A lone phenylalanine, far along the chain from the rest of the site, flanked an exposed strand on the target, a DUF4150 domain-containing protein from Enterobacteriaceae. A 64-residue minibinder was modelled against this surface. All structures and binding effects described here were inferred by computation, and none was measured.

Target sequence: MDTRVYINNREACSKASDGVSKAAFPDPCWTPPSPPAGPIVVPYPNTAYASALKDGTTTIFVCNSMVAKESISYFSTSTGDEGATQTQPKGVITGVINGNAYFKSWSPNVKFEGKCVARHEDLMTHNHGSEPGNTGLFPYVSKGFFGGMPVKMNRRNRKGLCAG

Starting design: GYRINLDFDDAQNRATLTIHDDDDHRTITATYDPRTGRLDRSDDFLDLSDDELRAFFRAAVPIQ

Co-folded model of the target and the binder:
């Protein structure tokens, strides 16, 4: 959904957000060609959605949903690598396909639960096993900047923000 | 409906919560200094009390 809640004028990344890091490229993965050729490295587009957000906030919510926090929060799966090897070696750097996506940038100074908040146009890396990811930096994109659609204050959770 | 923005100015050590009512084209603000605890706000900042605003700001902009 459009949450209409903004941090430093950029829509916060909530699990309720309709945000996406779409077609992060290249995601280099080993790929089996037609026999008799051996596997080759193919660059894939990798996509990860805010709806898969894990390990966000537990005490402050946007539209009754967790907010992405620096370093800890991730999108729990990604899509796009399905043509790659389904057993090792998979991703060239990470050894996985369709792995987690993590934020690598966030608000410089607004923190929820002691961690900076991720927002529209903050950068992610995709297809993680551990660190580093299998892609370079790629933007998370949602409803954009302050000055958008109407917002309705939610009184039910005094430590939470809810648009609509 | 409303649009909500939370911003922090490092130079002034000041958080600003801005609420814009798109129906009335009105904007109200609250500011908070996390070092001193000073809260300044519009008189009719919806039905939020000073205590509710301070609790929000302390949770969202912890003291450095």
């Amino acid at each position: 959904m459009d949450t209409r809640v903004y941090i430093n004028n950029r829509e916060a990344c909530s699990k309720a957000s309709d945000g996406v890091s779409k077609a992060a490229f290249p995601d280099p993965c080993w790929t089996p060609p037609s026999p008799p050729a051996g596997p080759i490295v193919v660059p894939y587009p990798n996509t990860a959605y805010a709806s898969a957000l894990k390990d966000g906030t537990t005490t402050i919510f946007v539209c009754n949903s967790m907010v992405a926090k620096e370093s800890i929060s991730y999108f729990s799966t990604s899509t796009g690598d399905e043509g790659a090897t389904q057993t090792q070696p998979k991703g060239v750097i990470t050894g996985v396909i369709n792995g987690n996506a993590y934020f690598k940038s966030w608000s410089p100074n607004v923190k929820f639960e002691g961690k900076c908040v991720a927002r529209h146009e903050d950068l992610m890396t995709h297809n993680h096993g551990s660190e580093p990811g299998n892609t370079g930096l790629f933007p998370y994109v949602s409803k954009g900047f302050f000055g958008g659609m109407p917002v309705k204050m939610n009184r039910r959770n005094r430590k939470g923000l809810c648009a609509g | 409906g409303y649009r909500i923005n939370l911003d922090f100015d490092d130079a002034q050590n000041r958080a600003t919560l801005t609420i814009h009512d798109d129906d009335d084209h009105r904007t109200i603000t609250a500011t908070y200094d996390p070092r001193t605890g000073r809260l300044d706000r519009s008189d009719d900042f919806l039905d939020l009390s000073d205590d509710e605003l301070r609790a929000f700001f302390r949770a969202a902009v912890p003291i450095q």

The binder's first strand paired with the target's, with I4 and L6 making backbone hydrogen bonds to target R4, Y6 and N8. Binder R3, N5, T18 and H20 surrounded the phenylalanine, F146. Binder F8 and D10 met target N109, while A60, in the binder's helix, bonded to the backbone of target K111. Each variant was compared with the reference, the best design up to that point.

## Variant 1

L6→E/L46→F/D47→S ranked lower than the starting design. Binder L6 had rested against target I7 and V110, whereas loop residues 46 and 47 had no lasting contact. The variant could not be placed reliably. A carboxylate in that nonpolar patch was a plausible cause, though it was not tested alone.

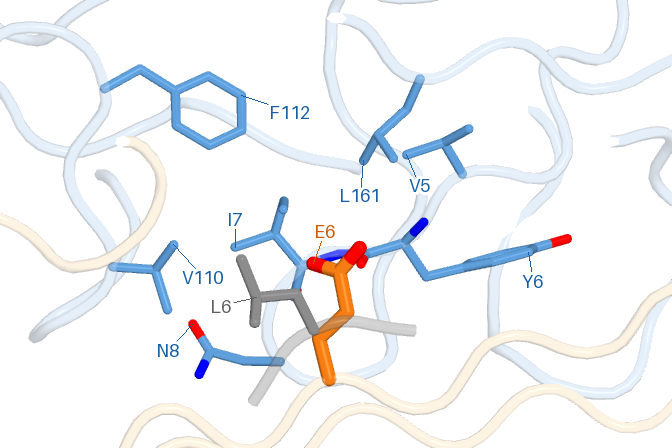
L6→E laid onto the reference pose near target I7 and V110, with the old side chain gray, the new one orange and target residues blue. Throughout, dashed lines are the polar contacts of just the one model drawn; a bond that most other predictions lack is treated as absent in the text.

## Variant 2

Predicted affinity was lower for F8→L/D47→M. In the first strand, F8 had lain against target N109 and bonded to it through the backbone. No dependable pose emerged, so the loss of the ring could not be separated from the loop mutation.

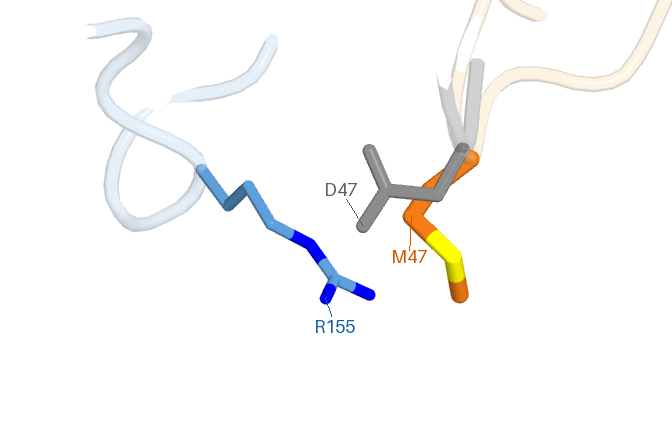
D47→M superimposed on the reference pose, with target R155.

## Variant 3

N5→E was disfavored by the calculation. This first-strand asparagine had touched target Y6 and F146 and hydrogen-bonded to both the backbone and side chain of target N9. With glutamate, the pose was uncertain. Longer, charged and lacking a side-chain donor, it probably could not reproduce the amide's bonds.

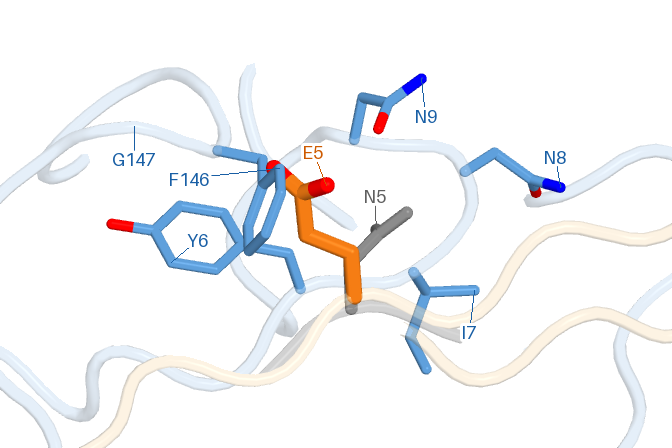
N5→E laid onto the reference pose among target Y6, N9 and F146.

## Variant 4

D7→Q/D22→E ranked higher and became the reference. Strand position 7 traded a hydrogen bond to target N8 for glancing contact with target N8 and N9, and loop position 22 grazed target M149 instead of P150. As the pose shifted, binder F8 gained a backbone bond to target N8, while binder R3, N5 and T18 left target F146. Extended strand pairing may have outweighed that loss, but neither mutation was isolated.

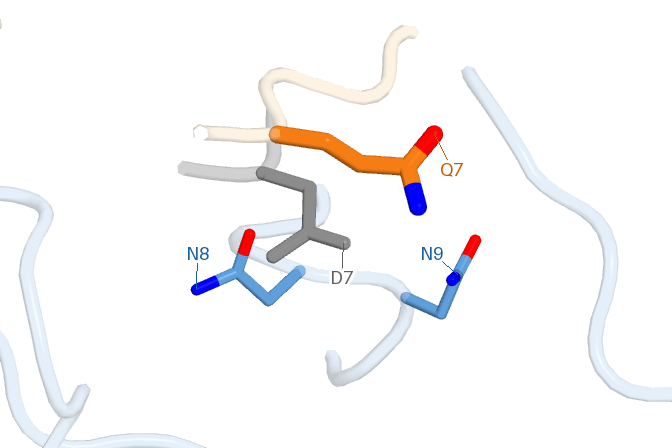
D7→Q beside target N8 and N9.

## Variant 5

With I4→L, predicted affinity was lower. Isoleucine had fitted against target T3, V5 and V151. Leucine kept the strand's backbone bonds but met target M153 in an altered pose. Isoleucine's beta branch suits a strand and may also have fitted this surface better.

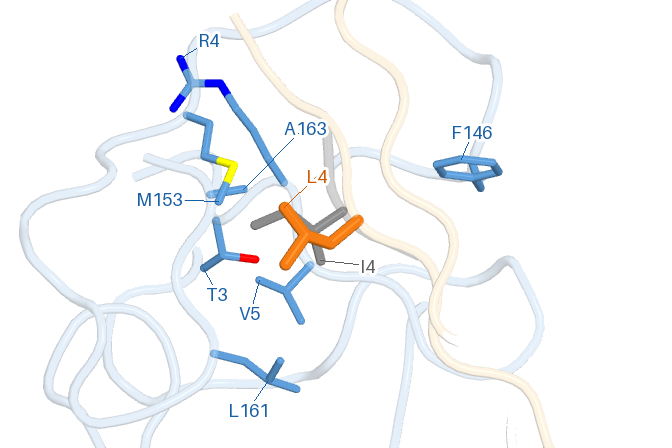
I4→L near target T3, V5 and M153.

## Variant 6

N5→V/L6→Y/F56→L ranked far lower. Valine lacked the amide that had bonded to target N9, tyrosine added bulk beside target I7, and the helix lost the ring that had contacted target L161 and C162. Without a trustworthy pose, the damage could not be apportioned.

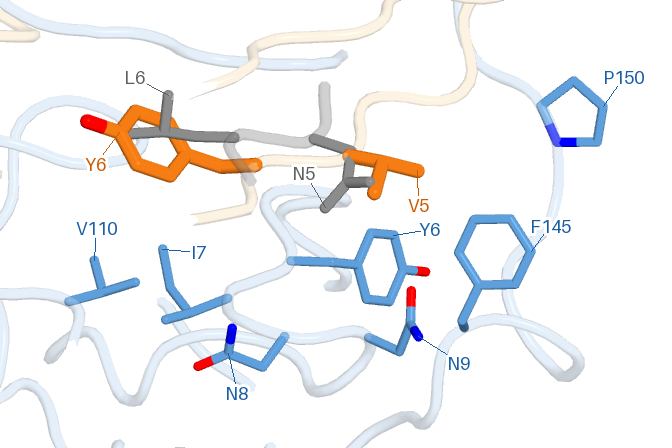
L6→Y and N5→V with target Y6, I7, N9 and V110.

## Variant 7

The calculation disfavored Y2→F. At the start of the first strand, tyrosine had leaned on target K152 and paired with the backbone of target R4. Phenylalanine only brushed target R4, V151 and M153. Binder R3 regained target F146, but I4 lost target V5. Removing the hydroxyl may have loosened this end indirectly, through the change in pose.

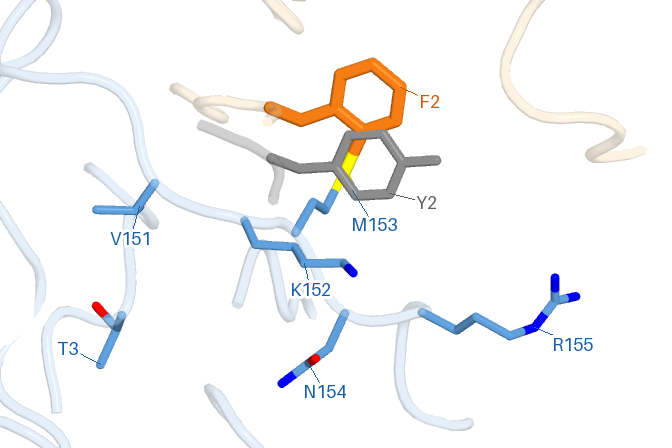
Y2→F near target V151, K152 and M153.

## Variant 8

Predicted affinity was far lower for N5→I/I19→L/F56→I. The amide facing target N9 and the helix ring were again removed together, this time alongside a second-strand residue with no regular target contact. No reliable placement was found. The result was consistent with a need for N5, without proving it.

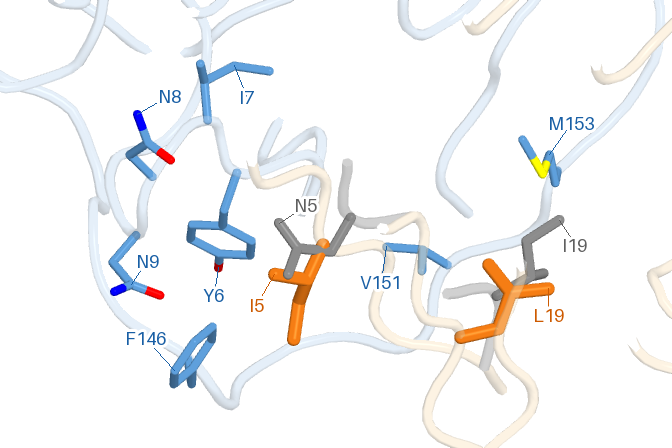
N5→I and I19→L with target Y6, N9 and F146.

## Variant 9

I4→L/Q7→N/T18→I ranked lower. In the reference, Q7 had only skimmed target N8 and N9, and T18, in the second strand, had no persistent contact. The new pose was unresolved, but I4→L had already been disfavored alone and could have accounted for the result.

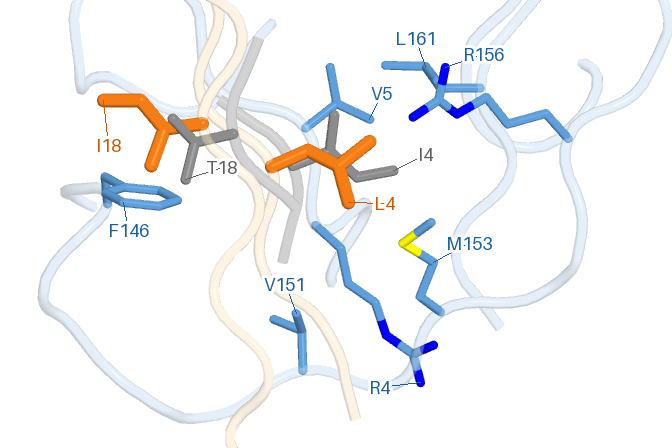
I4→L and T18→I near target R4, V5 and F146.

## Variant 10

I4→D was disfavored by the calculation. Aspartate preserved the backbone bonds to target R4 and Y6 but gave up the packing on target T3, V5 and V151, although binder N5 returned to target F146. As with leucine, strand pairing alone seemed unable to replace isoleucine's fit.

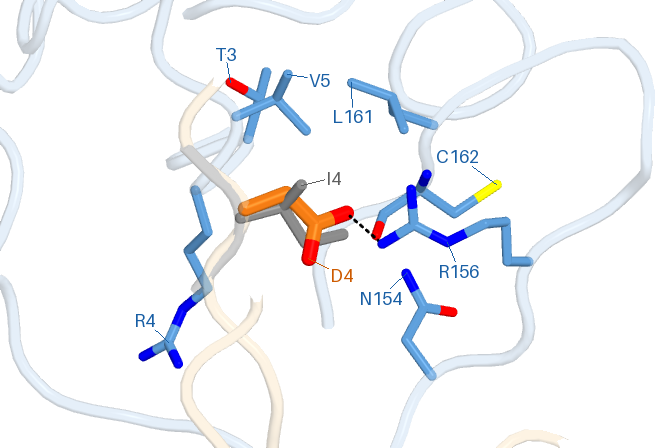
D4 from the I4→D mutation, with target T3, R4 and V5.

## Variant 11

F8→N ranked far higher and became the reference. The new binder N8 kept its backbone bonds to target N8 and N109 and added a hydrogen bond to the backbone of N109. A small amide could satisfy this polar loop in a way a phenyl ring could not, which probably explained the gain.

The pose also moved. Binder R3 reached target F146 and the backbone of F145, and I4 met target L161, while L6 lost its packing on target I7 and A60 its packing on target F112.

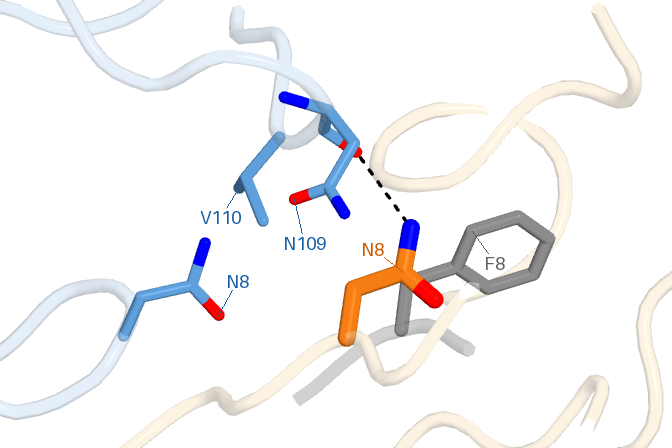
F8→N beside target N8, N109 and V110.

## Variant 12

D10→P/I28→L gave a far lower predicted affinity. Loop residue D10 had packed against and hydrogen-bonded to target N109, which proline scarcely reached. Position 28, in the third strand, stayed off the interface. Losing the N109 bond or constraining the loop were likely causes, though an internal effect of L28 remained possible.

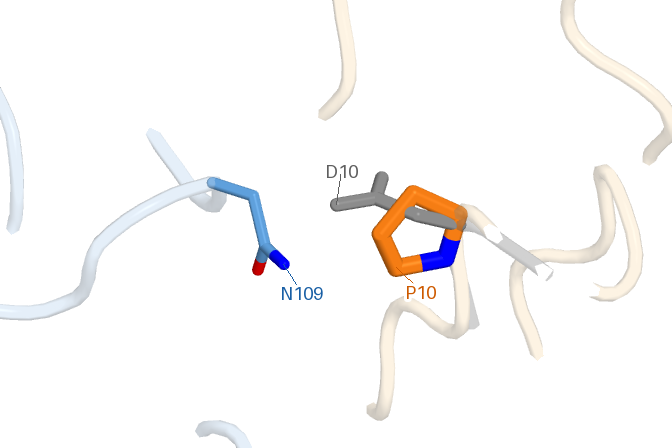
D10→P next to target N109.

## Variant 13

The reversal E22→D ranked about level, so E22 stayed. Either loop acid formed a salt bridge with target R4, suggesting that length mattered little. This hinted that position 7 had driven the gain in variant 4, although the background had since changed.

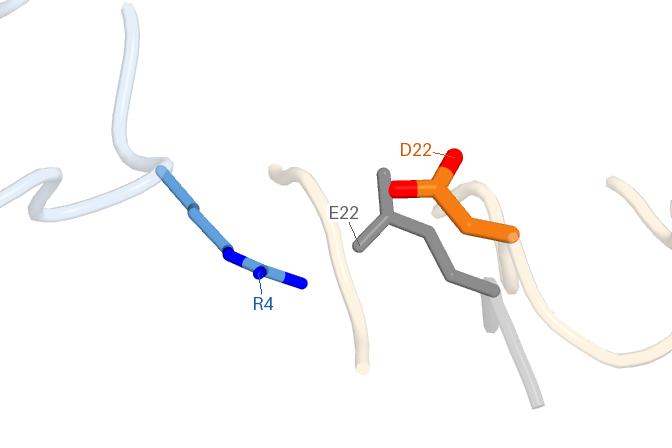
E22→D with target R4.

## Variant 14

D47→L left predicted affinity essentially unchanged and was not kept. The loop aspartate had only grazed target R158, and leucine found no stable partner. That tolerance pointed away from position 47 as the cause in variants 1 and 2.

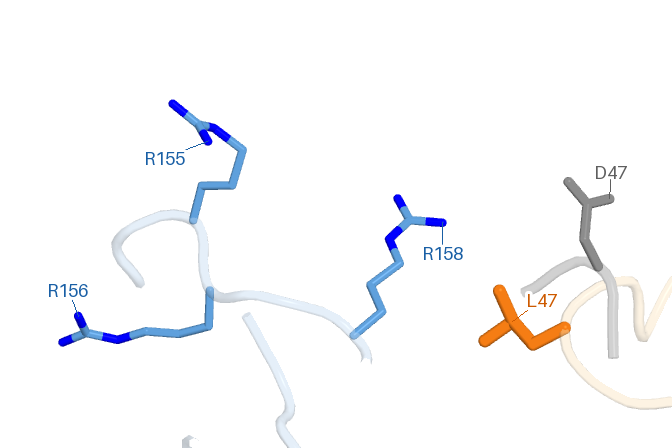
D47→L near target R155, R156 and R158.

## Variant 15

S42→D/D44→R was neither favored nor disfavored, and the reference stood. Neither loop position held on to the target before or after, which presumably explained why the charges mattered so little.

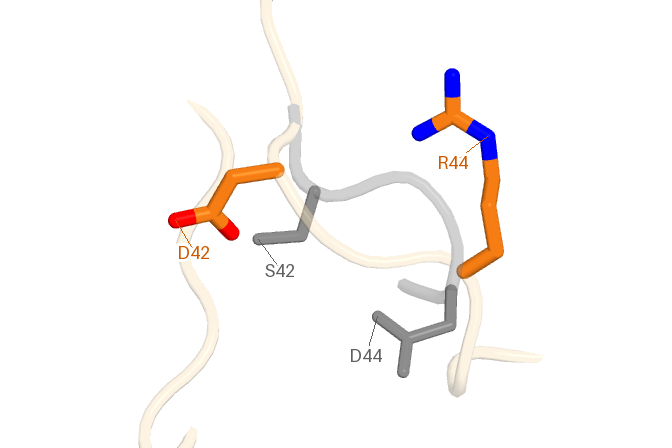
D44→R and S42→D, with the old binder laid onto the new pose and no target residue close enough to draw.

## Variant 16

Y2→Q/Q7→N/H25→G was favored by the calculation, and all three mutations were carried forward. Y2 had by then retained only marginal contact with target R4 and G160, whereas glutamine restored backbone pairing with R4. Position 7 still skimmed target N8 and N9, and position 25, in the third strand, remained off the interface. The new pose brought binder R3 near the like charge of target R4. Renewed pairing may have outweighed that repulsion, but no single mutation could be credited.

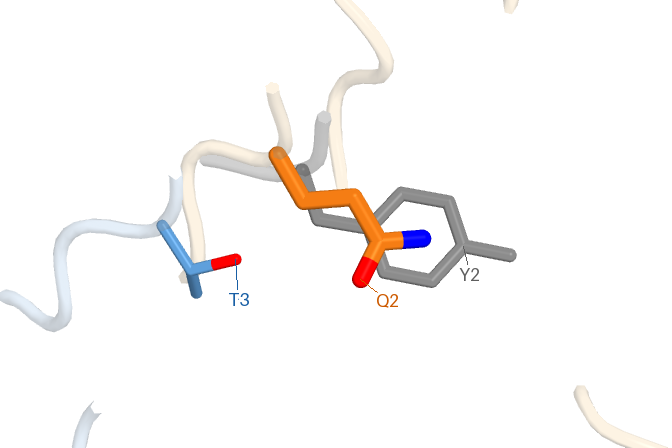
Y2→Q near target T3, with the old binder laid onto the new pose.

## Variant 17

L6→K/N7→S ranked far lower. Leucine had sat against target V110 in the middle of the paired strand, while N7 was peripheral. The variant had no convincing pose. As in variant 1, a charge at position 6 was the likelier cause.

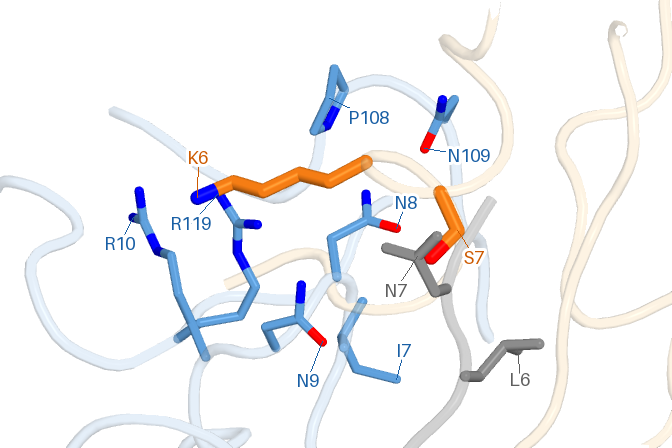
L6→K and N7→S overlaid on the reference pose, with target I7, N8 and N9.

## Variant 18

For I4→V/L6→Y/N7→H, predicted affinity was far lower. Although the pose moved, V4 and Y6 of the binder kept their backbone bonds and their packing on target V5 and V110, and histidine gained a hydrogen bond to target N8. The contacts did not explain the drop, though L6→Y had also appeared in the strongly disfavored variant 6.

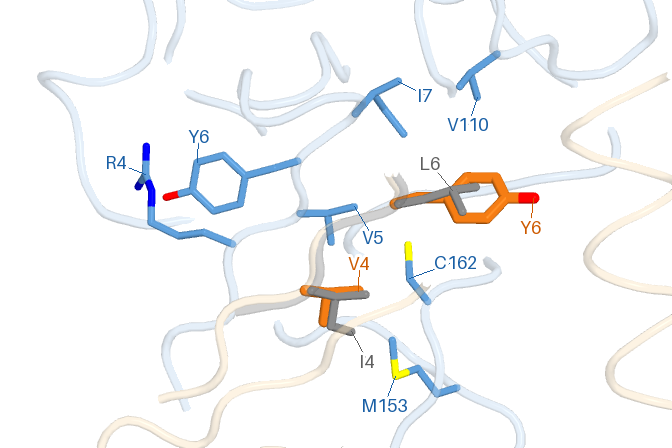
I4→V and L6→Y near target V5, I7 and V110, with the old binder laid onto the new pose.

## The final design

Variant 16 was the best overall and ranked far higher than the start. It carried Y2→Q/D7→N/F8→N/D22→E/H25→G, and its interface was predicted with confidence.

Final sequence: GQRINLNNDDAQNRATLTIHDEDDGRTITATYDPRTGRLDRSDDFLDLSDDELRAFFRAAVPIQ

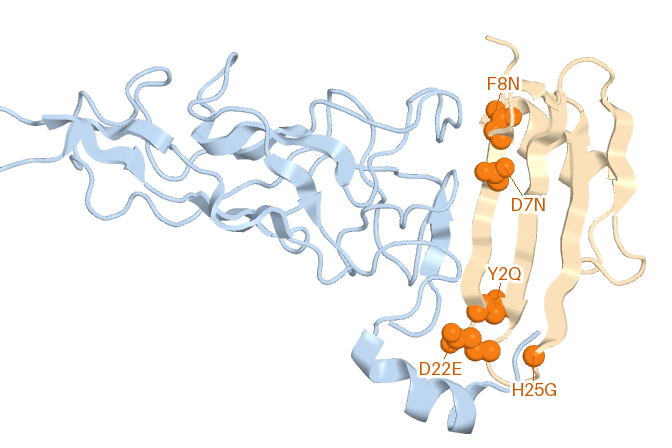
The whole final complex, with the target pale blue, the binder pale orange and side chains that differ from the start as orange spheres.

## What the predictions favored

The predictions favored a binder strand paired with the target from R4 to N8, through the backbones of binder positions 2, 4, 6 and 8. Isoleucine was preferred at position 4, against target V5, and asparagine at position 5, bonded to target N9. Leucine suited position 6, beside target V110, although its replacements always came with other mutations.

At target N109, the calculation favored small polar partners. Asparagine at binder position 8 gave the clearest single gain, with aspartate at position 10 adding another bond. Binder R3, N5 and T18 covered target F146, and binder A60 and P62 held target K111. Loop positions 42, 44 and 47 tolerated change, and either acid served at 22.

The substitutions to avoid, by these predictions, were leucine or aspartate at 4, glutamate at 5 and phenylalanine at 2. On the weaker evidence of combined mutations, so were branched nonpolar residues at 5, a charge or tyrosine at 6, proline at 10 and loss of the ring at 56.